A minibinder against a Triticum terpene synthase N-terminal domain

The starting design is an 84-residue minibinder that lays its second helix and fourth strand against a largely helical surface of the target, a terpene synthase N-terminal domain-containing protein from Triticum (wheat), of which the sequence here may be a single domain. All structures and changes in binding are predictions, not measurements.

Target sequence: MKTRRDKLKKDVLLLFKTCTNNLDRMTLVDVVQRLGIEHLFEEQTATALTDIHRSEFNSSNLHDVSLRFRLLREHGLWVSPGIHIHI

Starting design: QNLYELAEEYRAAGYREVFRETLDDDVVIVIWERRLSDGSRDYLVRFFDENGDVIQKGEAEVEPSASSFTMVKAAAQVVYERSQ

Backbone model:
């Protein structure tokens, strides 16, 4: 069981390492959070959110903007509220 | 809450089954997917014992991307192993 758990955890770690854009990074963080396993990936989540927070983000997609705002706020990283607030 | 009953309920709600696998200890993981009107994907994750009774639940709503299902599938399997 430990070998299978280590393999499955490594599969998720690989997903964090192979993200090439911020939407995928945000999606992965959201998925691990929603499924209740974020605590197993704290380092990867923190790194991903730091990268997302520091990146210049220019998107006209309301879902992308809302997702970024929610994730950063939920993890204590300050963002200016957008003019399109959907709660 | 039996697998057959939940599967019929989910199909009626517009979900389709996208993954099913029997794990160790005869636990079955099933993942359903539904496309929402805003283009996002809604995933239901359920774990069933050998009798088909639900023992664990999870859900995720994600933006559509080539990797969305892969992420949900990988994370869902970690959910089960966490509970061991």
């Amino acid at each position: 069981m430990k070998t299978r758990r280590d393999k499955l955890k490594k599969d998720v770690l690989l997903l964090f390492k192979t993200c090439t854009n911020n939407l995928d990074r945000m999606t992965l963080v959201d998925v691990v959070q929603r499924l209740g396993i974020e605590h197993l990936f704290e380092e990867q989540t923190a790194t991903a959110l730091t990268d997302i927070h520091r990146s210049e983000f220019n998107s006209s997609n309301l879902h992308d903007v809302s997702l970024r705002f929610r994730l950063l706020r939920e993890h204590g990283l300050w963002v200016s509220p957008g003019i399109h607030i959907h709660i | 809450q039996n697998l057959y009953e939940l599967a019929e309920e989910y199909r009626a709600a517009g979900y389709r089954e996208v993954f099913r696998e029997t794990l160790d200890d005869d636990v079955v993981i099933v993942i359903w997917e539904r496309r929402l009107s805003d283009g996002s994907r809604d995933y239901l994750v359920r774990f069933f014992d050998e009798n088909g009774d639900v023992i664990q639940k999870g859900e995720a709503e994600v933006e559509p991307s080539a990797s969305s299902f892969t992420m949900v599938k990988a994370a869902a399997q970690v959910v089960y192993e966490r509970s061991q």

On the binder's helix 2, Met71 rests against target Asp24, Thr27 and Leu28, while Val72, Val78 and Val79 together cover target Leu8, Val31, Leu35 and Ile37. Near the end of that helix, Glu81 forms a salt bridge with target Arg4. Strand 4 and the following loop reach target Arg34, Thr27, Leu23 and His63. Each round applies edits to the working design, the best found up to that point, and is judged against it.

In round 1, A74I is predicted to be an affinity-reducing edit. Binder Ala74, in helix 2, only grazes target Val12 and Leu15, and with isoleucine there the complex cannot be modelled reliably. A larger, branched side chain may be hard to fit in this version of the interface, but there are no dependable contacts to confirm that. The starting design stays.

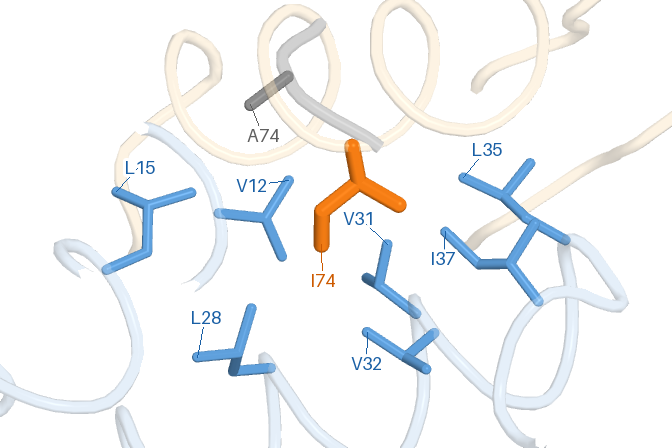
A74I near target Val12, Leu15 and Leu28, with the old side chain in gray, the new one in orange and target residues in blue. Here and below, any dashes link polar atoms that lie close in one sampled model; some don't hold up in repeat predictions, and the text doesn't count them.

In round 2, S67A+R82L gives a better predicted binder than the working design. Both positions are in helix 2. Binder Ser67 brushes target Asp24, whereas alanine makes no lasting contact. Arg82 lies against target His39, and the leucine that replaces it settles on target Ile37 and Leu40. A nonpolar side chain plausibly suits that hydrophobic pair better than a charged one, although this round cannot separate the edits. Both are carried forward.

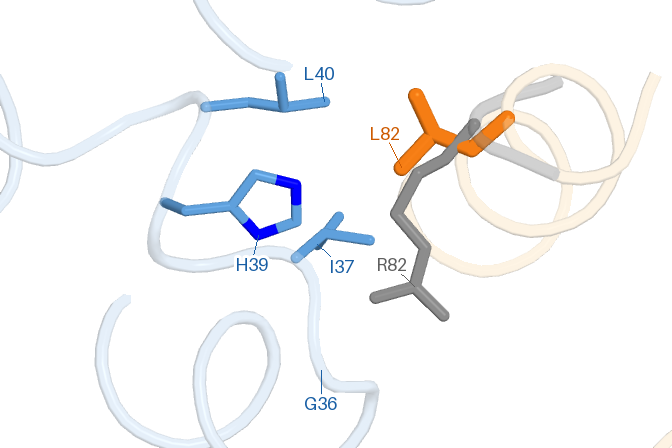
R82L beside target Ile37, His39 and Leu40.

In round 3, the computed consequence of V78L is greatly strengthened binding. Binder Val78, in helix 2, contacts target Leu8 and Ile37. Leucine keeps these and extends to target Lys9 and Phe41. The likely explanation is that valine leaves part of a hydrophobic hollow empty and the longer side chain fills it. Leu78 joins the working design.

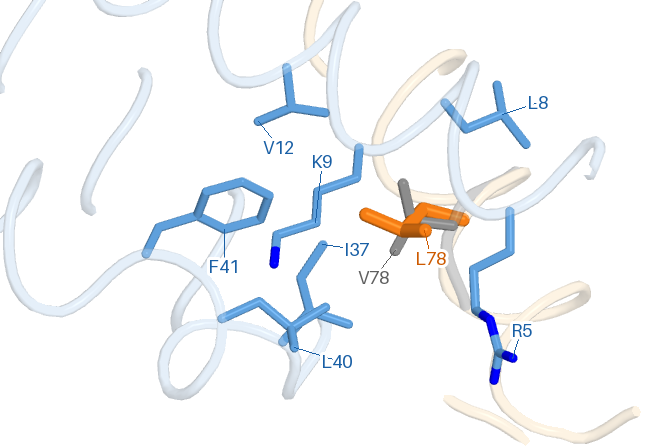
V78L among target Leu8, Lys9, Ile37 and Phe41.

Applied in round 4, M71L is predicted to strongly disfavor binding. In the working design, Met71 of helix 2 nestles against target Leu15, Thr27 and Leu28, but the leucine variant has no reliable placement on the target. Both residues are hydrophobic, so shape is the probable issue: methionine's slender, flexible chain may fit where a shorter, forked one cannot. Met71 is kept.

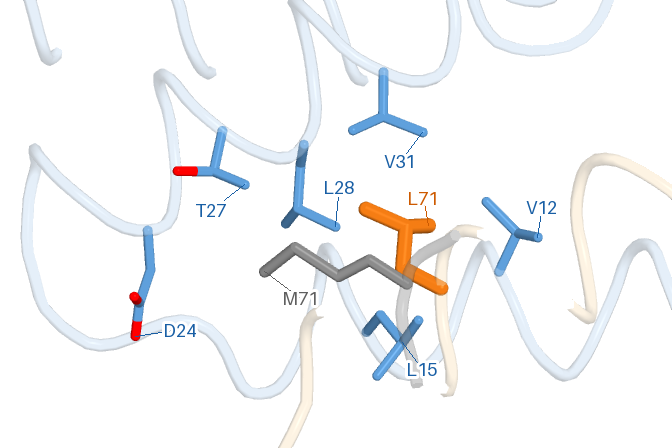
M71L near target Leu15, Thr27 and Leu28.

In round 5, M71Q is an affinity-reducing edit in the prediction. Glutamine still lies against target Thr27 and Leu28, and it hydrogen-bonds to Thr27 and to the backbone of target Asp24, but it no longer reaches target Leu15. Elsewhere, binder Glu63 gains a backbone hydrogen bond to target Arg34, and binder Val72 loses target Val31. The new hydrogen bonds apparently do not repay the lost nonpolar contact and the cost of drawing an amide out of water. The edit is dropped.

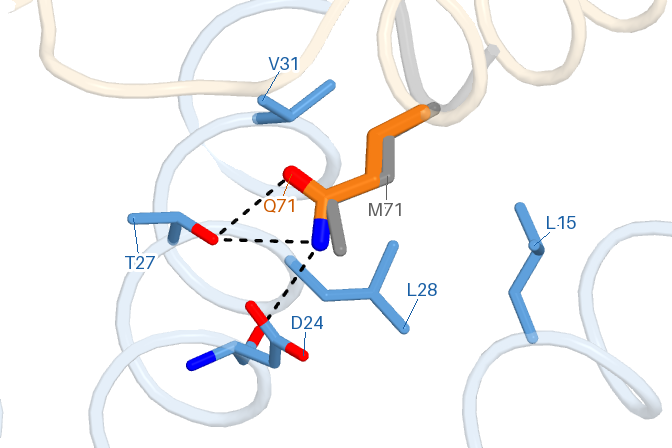
M71Q with target Leu15, Asp24, Thr27 and Leu28.

In round 6, G52L+A60I+M71Q gives a worse predicted binder than the working design. Binder loop position 52 stays off the target as either glycine or leucine. On strand 4, Ala60 only skims target Arg34, while isoleucine rests on target Leu35. Gln71 hydrogen-bonds to target Thr27 and contacts Leu28, again without Leu15. Binder Glu63 gains a salt bridge with target Arg70, and binder Val45 loses target Leu35. Since M71Q is unfavorable alone, it may account for the result, leaving the other edits' effects unknown. None is kept.

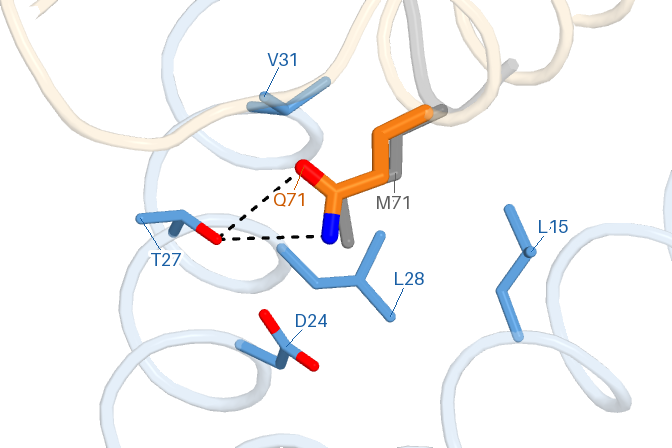
M71Q with target Leu15, Thr27 and Leu28.

In round 7, the modelled consequence of A67S is weakened binding. Restoring the original serine in helix 2 brings back its faint contact with target Asp24, while binder Val45 on strand 3 loses its contact with target Leu35. That loss may matter, but the local contacts do little to explain the outcome. The working design retains Ala67.

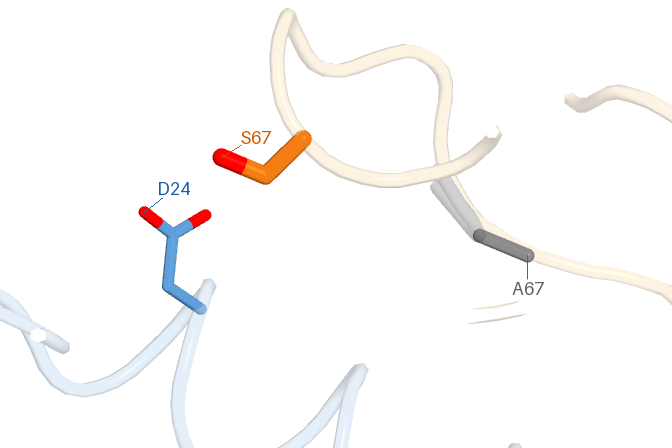
A67S near target Asp24, with the old binder laid onto the new pose.

Applied in round 8, Q56L+M71Q is expected to strongly disfavor binding. Binder position 56, on strand 4, has no persistent target contact before or after. Gln71 hydrogen-bonds to the backbone of target Asp24 and leans on Leu28, giving up methionine's packing with target Leu15 and Thr27. This fits a preference for methionine, though the contacts do not show whether Q56L adds to the decline. Both edits are discarded.

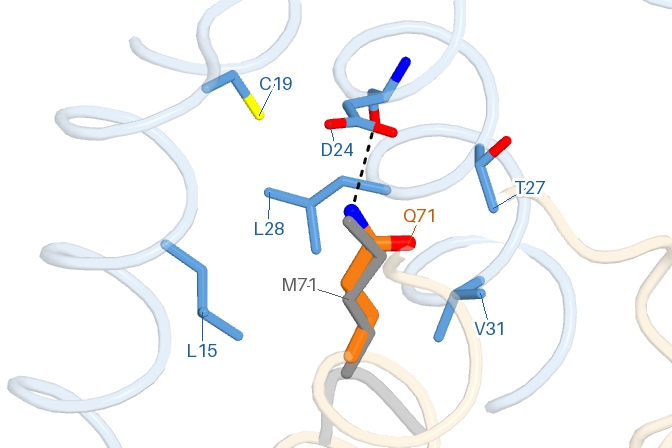
M71Q among target Leu15, Asp24, Thr27 and Leu28.

In round 9, A67V is predicted to reduce affinity sharply. Binder Ala67 makes no consistent contact, whereas valine presses against target Thr27, so an added contact is not necessarily a gain. Valine branches close to the backbone and is less comfortable in a helix, and it may crowd the target residue that binder Val62 and Met71 also use. The working design is unchanged.

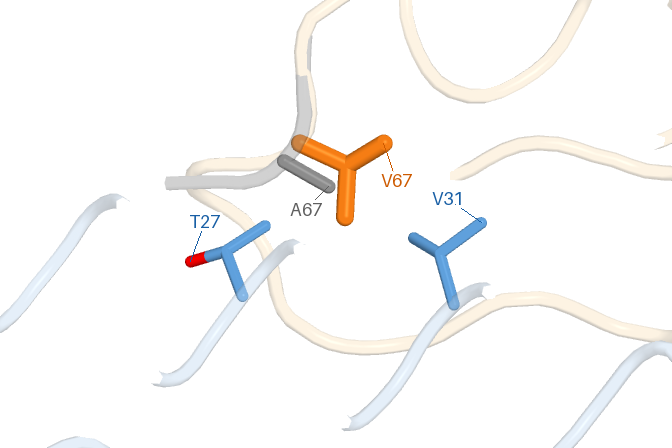
A67V beside target Thr27 and Val31.

In round 10, A60I+E61I+A74I gives a better predicted binder than the working design. On strand 4, Ala60 and Glu61 each only graze target Arg34. After the edits, Ile60 makes a backbone hydrogen bond to Arg34, and Ile61 lies against Arg34 and target Leu35. In helix 2, Ile74 contacts target Asp11, in place of alanine's light touch on target Leu8, Val12 and Leu15. Isoleucine suits a strand and may help this one sit closer to the target, but no single edit can be credited. A74I, unfavorable alone in round 1, is at least tolerated in this setting. All three are carried forward.

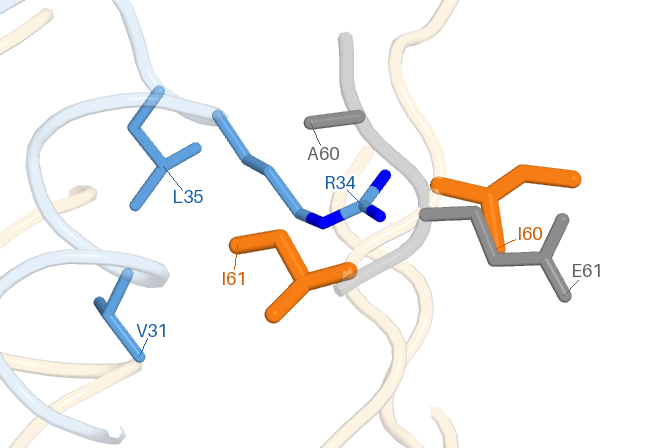
E61I and A60I beside target Val31, Arg34 and Leu35.

In round 11, the computed consequence of Y80F is greatly weakened binding. Neither tyrosine nor phenylalanine at this helix 2 position keeps contact with the target, yet the salt bridge from binder Glu21, on strand 1, to target Arg4 disappears. The tyrosine hydroxyl may help organize the binder around that bridge, an indirect effect that the contacts cannot establish. Tyr80 stays.

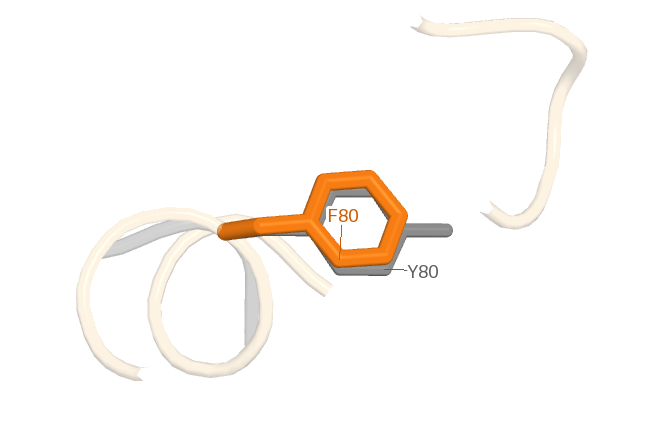
Y80F, with no target residue close enough to be drawn.

Applied in round 12, A67S is predicted to favor binding. As in round 7, the binder's serine just brushes target Asp24 where alanine has no regular contact, but this time the contact between binder Val45 and target Leu35 is not lost. The working design now includes the isoleucines of round 10, so the reversal suggests that the choice between these small residues depends on their surroundings. Ser67 is carried forward.

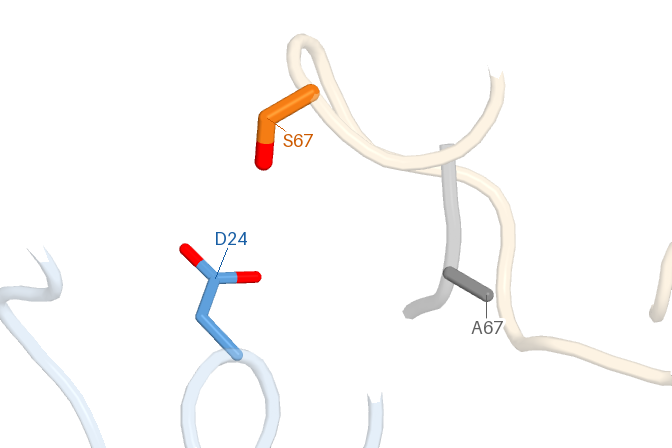
A67S near target Asp24, with the old binder laid onto the new pose.

In round 13, Q77E is a strongly affinity-reducing edit in the model. Like glutamine, glutamate at this helix 2 position rests on target Leu8, and it adds a salt bridge with target Arg4. However, binder Glu21 loses its own bridge to Arg4, Val45 loses target Leu35, and Leu82 loses target Ile37. Binder Ile74, Val79 and Glu81 pick up target Leu15, Ile37 and Leu8, respectively. With Glu21 and Glu81 already serving Arg4, another acid may simply compete with them and shift the helix. Gln77 is retained.

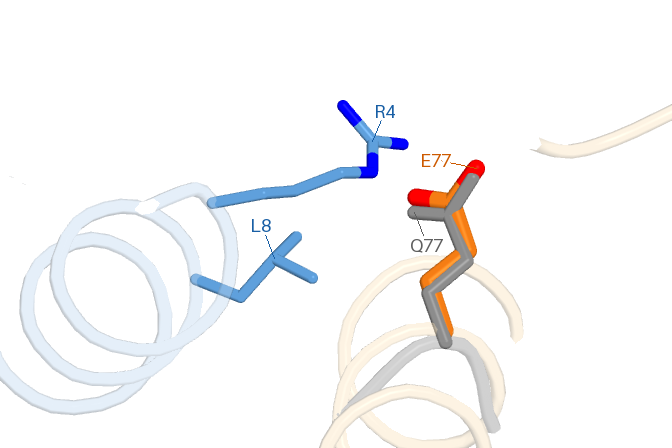
Q77E next to target Arg4 and Leu8.

In round 14, E81K gives a far worse predicted binder than the working design. Binder Glu81 lies along target Arg4 and Arg5 and forms a salt bridge with Arg4. Lysine still lies along both and also reaches target Leu8, while binder Val79 gains target Ile37, but the bridge is gone. Placing a positive charge beside these arginines probably turns attraction into repulsion. Glu81 stays.

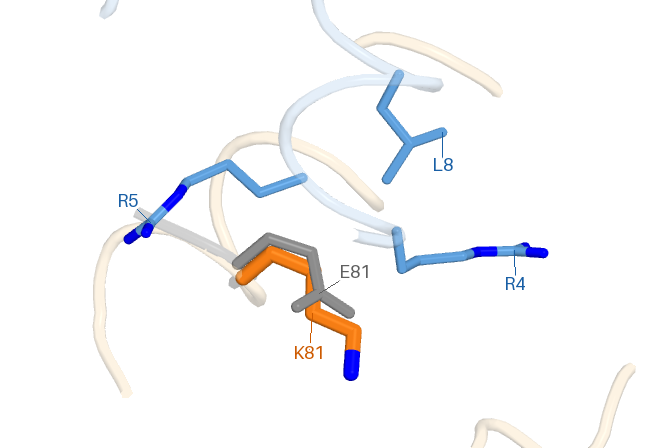
E81K beside target Arg4, Arg5 and Leu8.

In round 15, the expected consequence of L78Q+E81M is much weaker binding. The variant cannot be placed on the target with confidence, so its contacts are unknown. It puts a polar amide where binder Leu78 meets target Leu8, Ile37 and Phe41, and it removes the charge that pairs with target Arg4. Either change to helix 2 could be costly, and neither is kept.

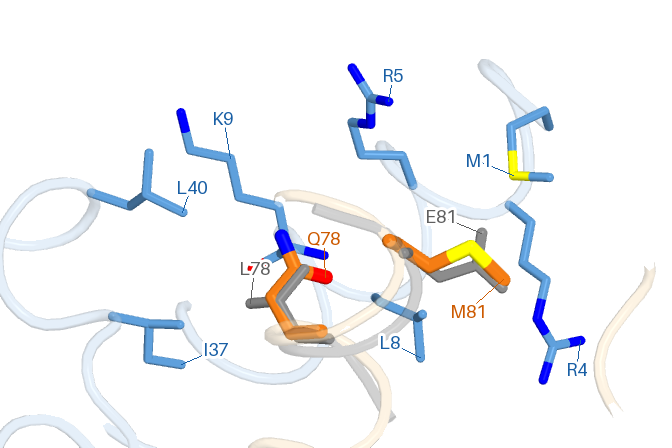
L78Q and E81M near target Arg4, Arg5, Leu8 and Ile37.

Applied in round 16, I61M+E81L+L82Y is predicted to strongly disfavor binding. In the working design, Ile61 of strand 4 now makes a backbone hydrogen bond to target His63, Glu81 pairs with target Arg4, and Leu82 sits against target Arg5, Ile37 and Leu40. The variant yields no dependable model of the complex. Losing the acid at 81 is a suspect shared with rounds 14 and 15, but a bulky tyrosine at 82 or the altered strand could also contribute. All three are dropped.

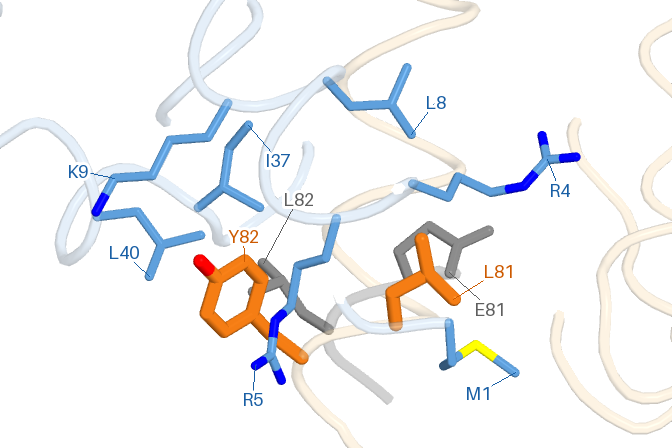
E81L and L82Y near target Arg4, Arg5, Ile37 and Leu40.

In round 17, S65L is predicted to be a strongly affinity-reducing edit. Binder Ser65, in the loop before helix 2, only skims target Asp24. Leucine reaches target Leu23, His63, Asp64 and Leu67, and binder Val62, Leu78 and Glu81 gain contacts with target Val31, Lys9 and Leu8, respectively. These additions do not explain the decline, though the larger side chain may strain the loop or shield target Asp64 from water. Ser65 is kept.

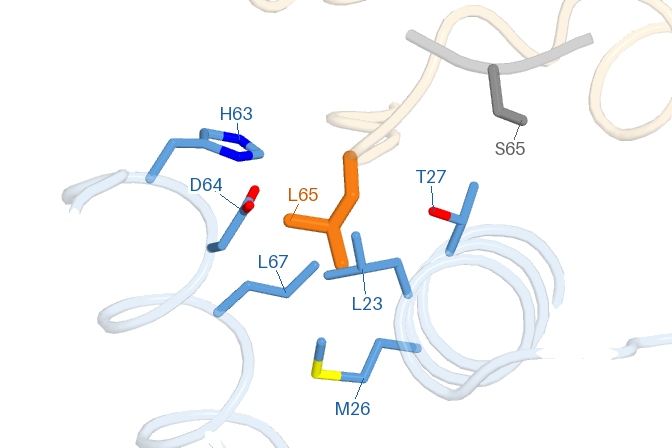
S65L among target Leu23, His63, Asp64 and Leu67, with the old binder laid onto the new pose.

The best design overall is the one from round 12, which differs from the start by A60I+E61I+A74I+V78L+R82L. It is predicted to bind far better than the starting design, and its interface is modelled with confidence.

Final design: QNLYELAEEYRAAGYREVFRETLDDDVVIVIWERRLSDGSRDYLVRFFDENGDVIQKGEIIVEPSASSFTMVKIAAQLVYELSQ

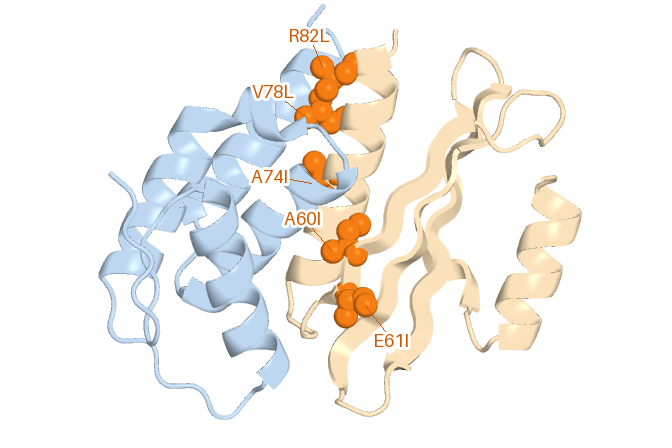
The whole final complex, with the target in pale blue, the binder in pale orange and the side chains that differ from the start as orange spheres.

For this target, the predictions favor a helix with well-fitted nonpolar side chains. The clearest cases are leucine at binder position 78, against target Leu8, Ile37 and Phe41, and methionine at 71, against target Asp24, Thr27 and Leu28. Leu82 extends the surface over target Ile37 and Leu40, and binder Val45, Ile60 and Val79 gather around target Leu35. Ile60, Ile61, Ile74 and Leu82 are supported only as parts of combined edits. At the basic patch around target Arg4, the models favor acids at binder positions 21 and 81, neutral glutamine at 77 and tyrosine at 80, even though that tyrosine stays off the target.

The predictions argue against leucine or glutamine at binder position 71, a further acid at 77 and a positive charge at 81, and they suggest caution about removing the acid at 81 or making 78 polar. Positions 65 and 67 fare best when small, with serine at 65 and either serine or alanine at 67 depending on the rest of the design. Larger hydrophobic residues tried there touch more of the target yet are predicted to bind much less well.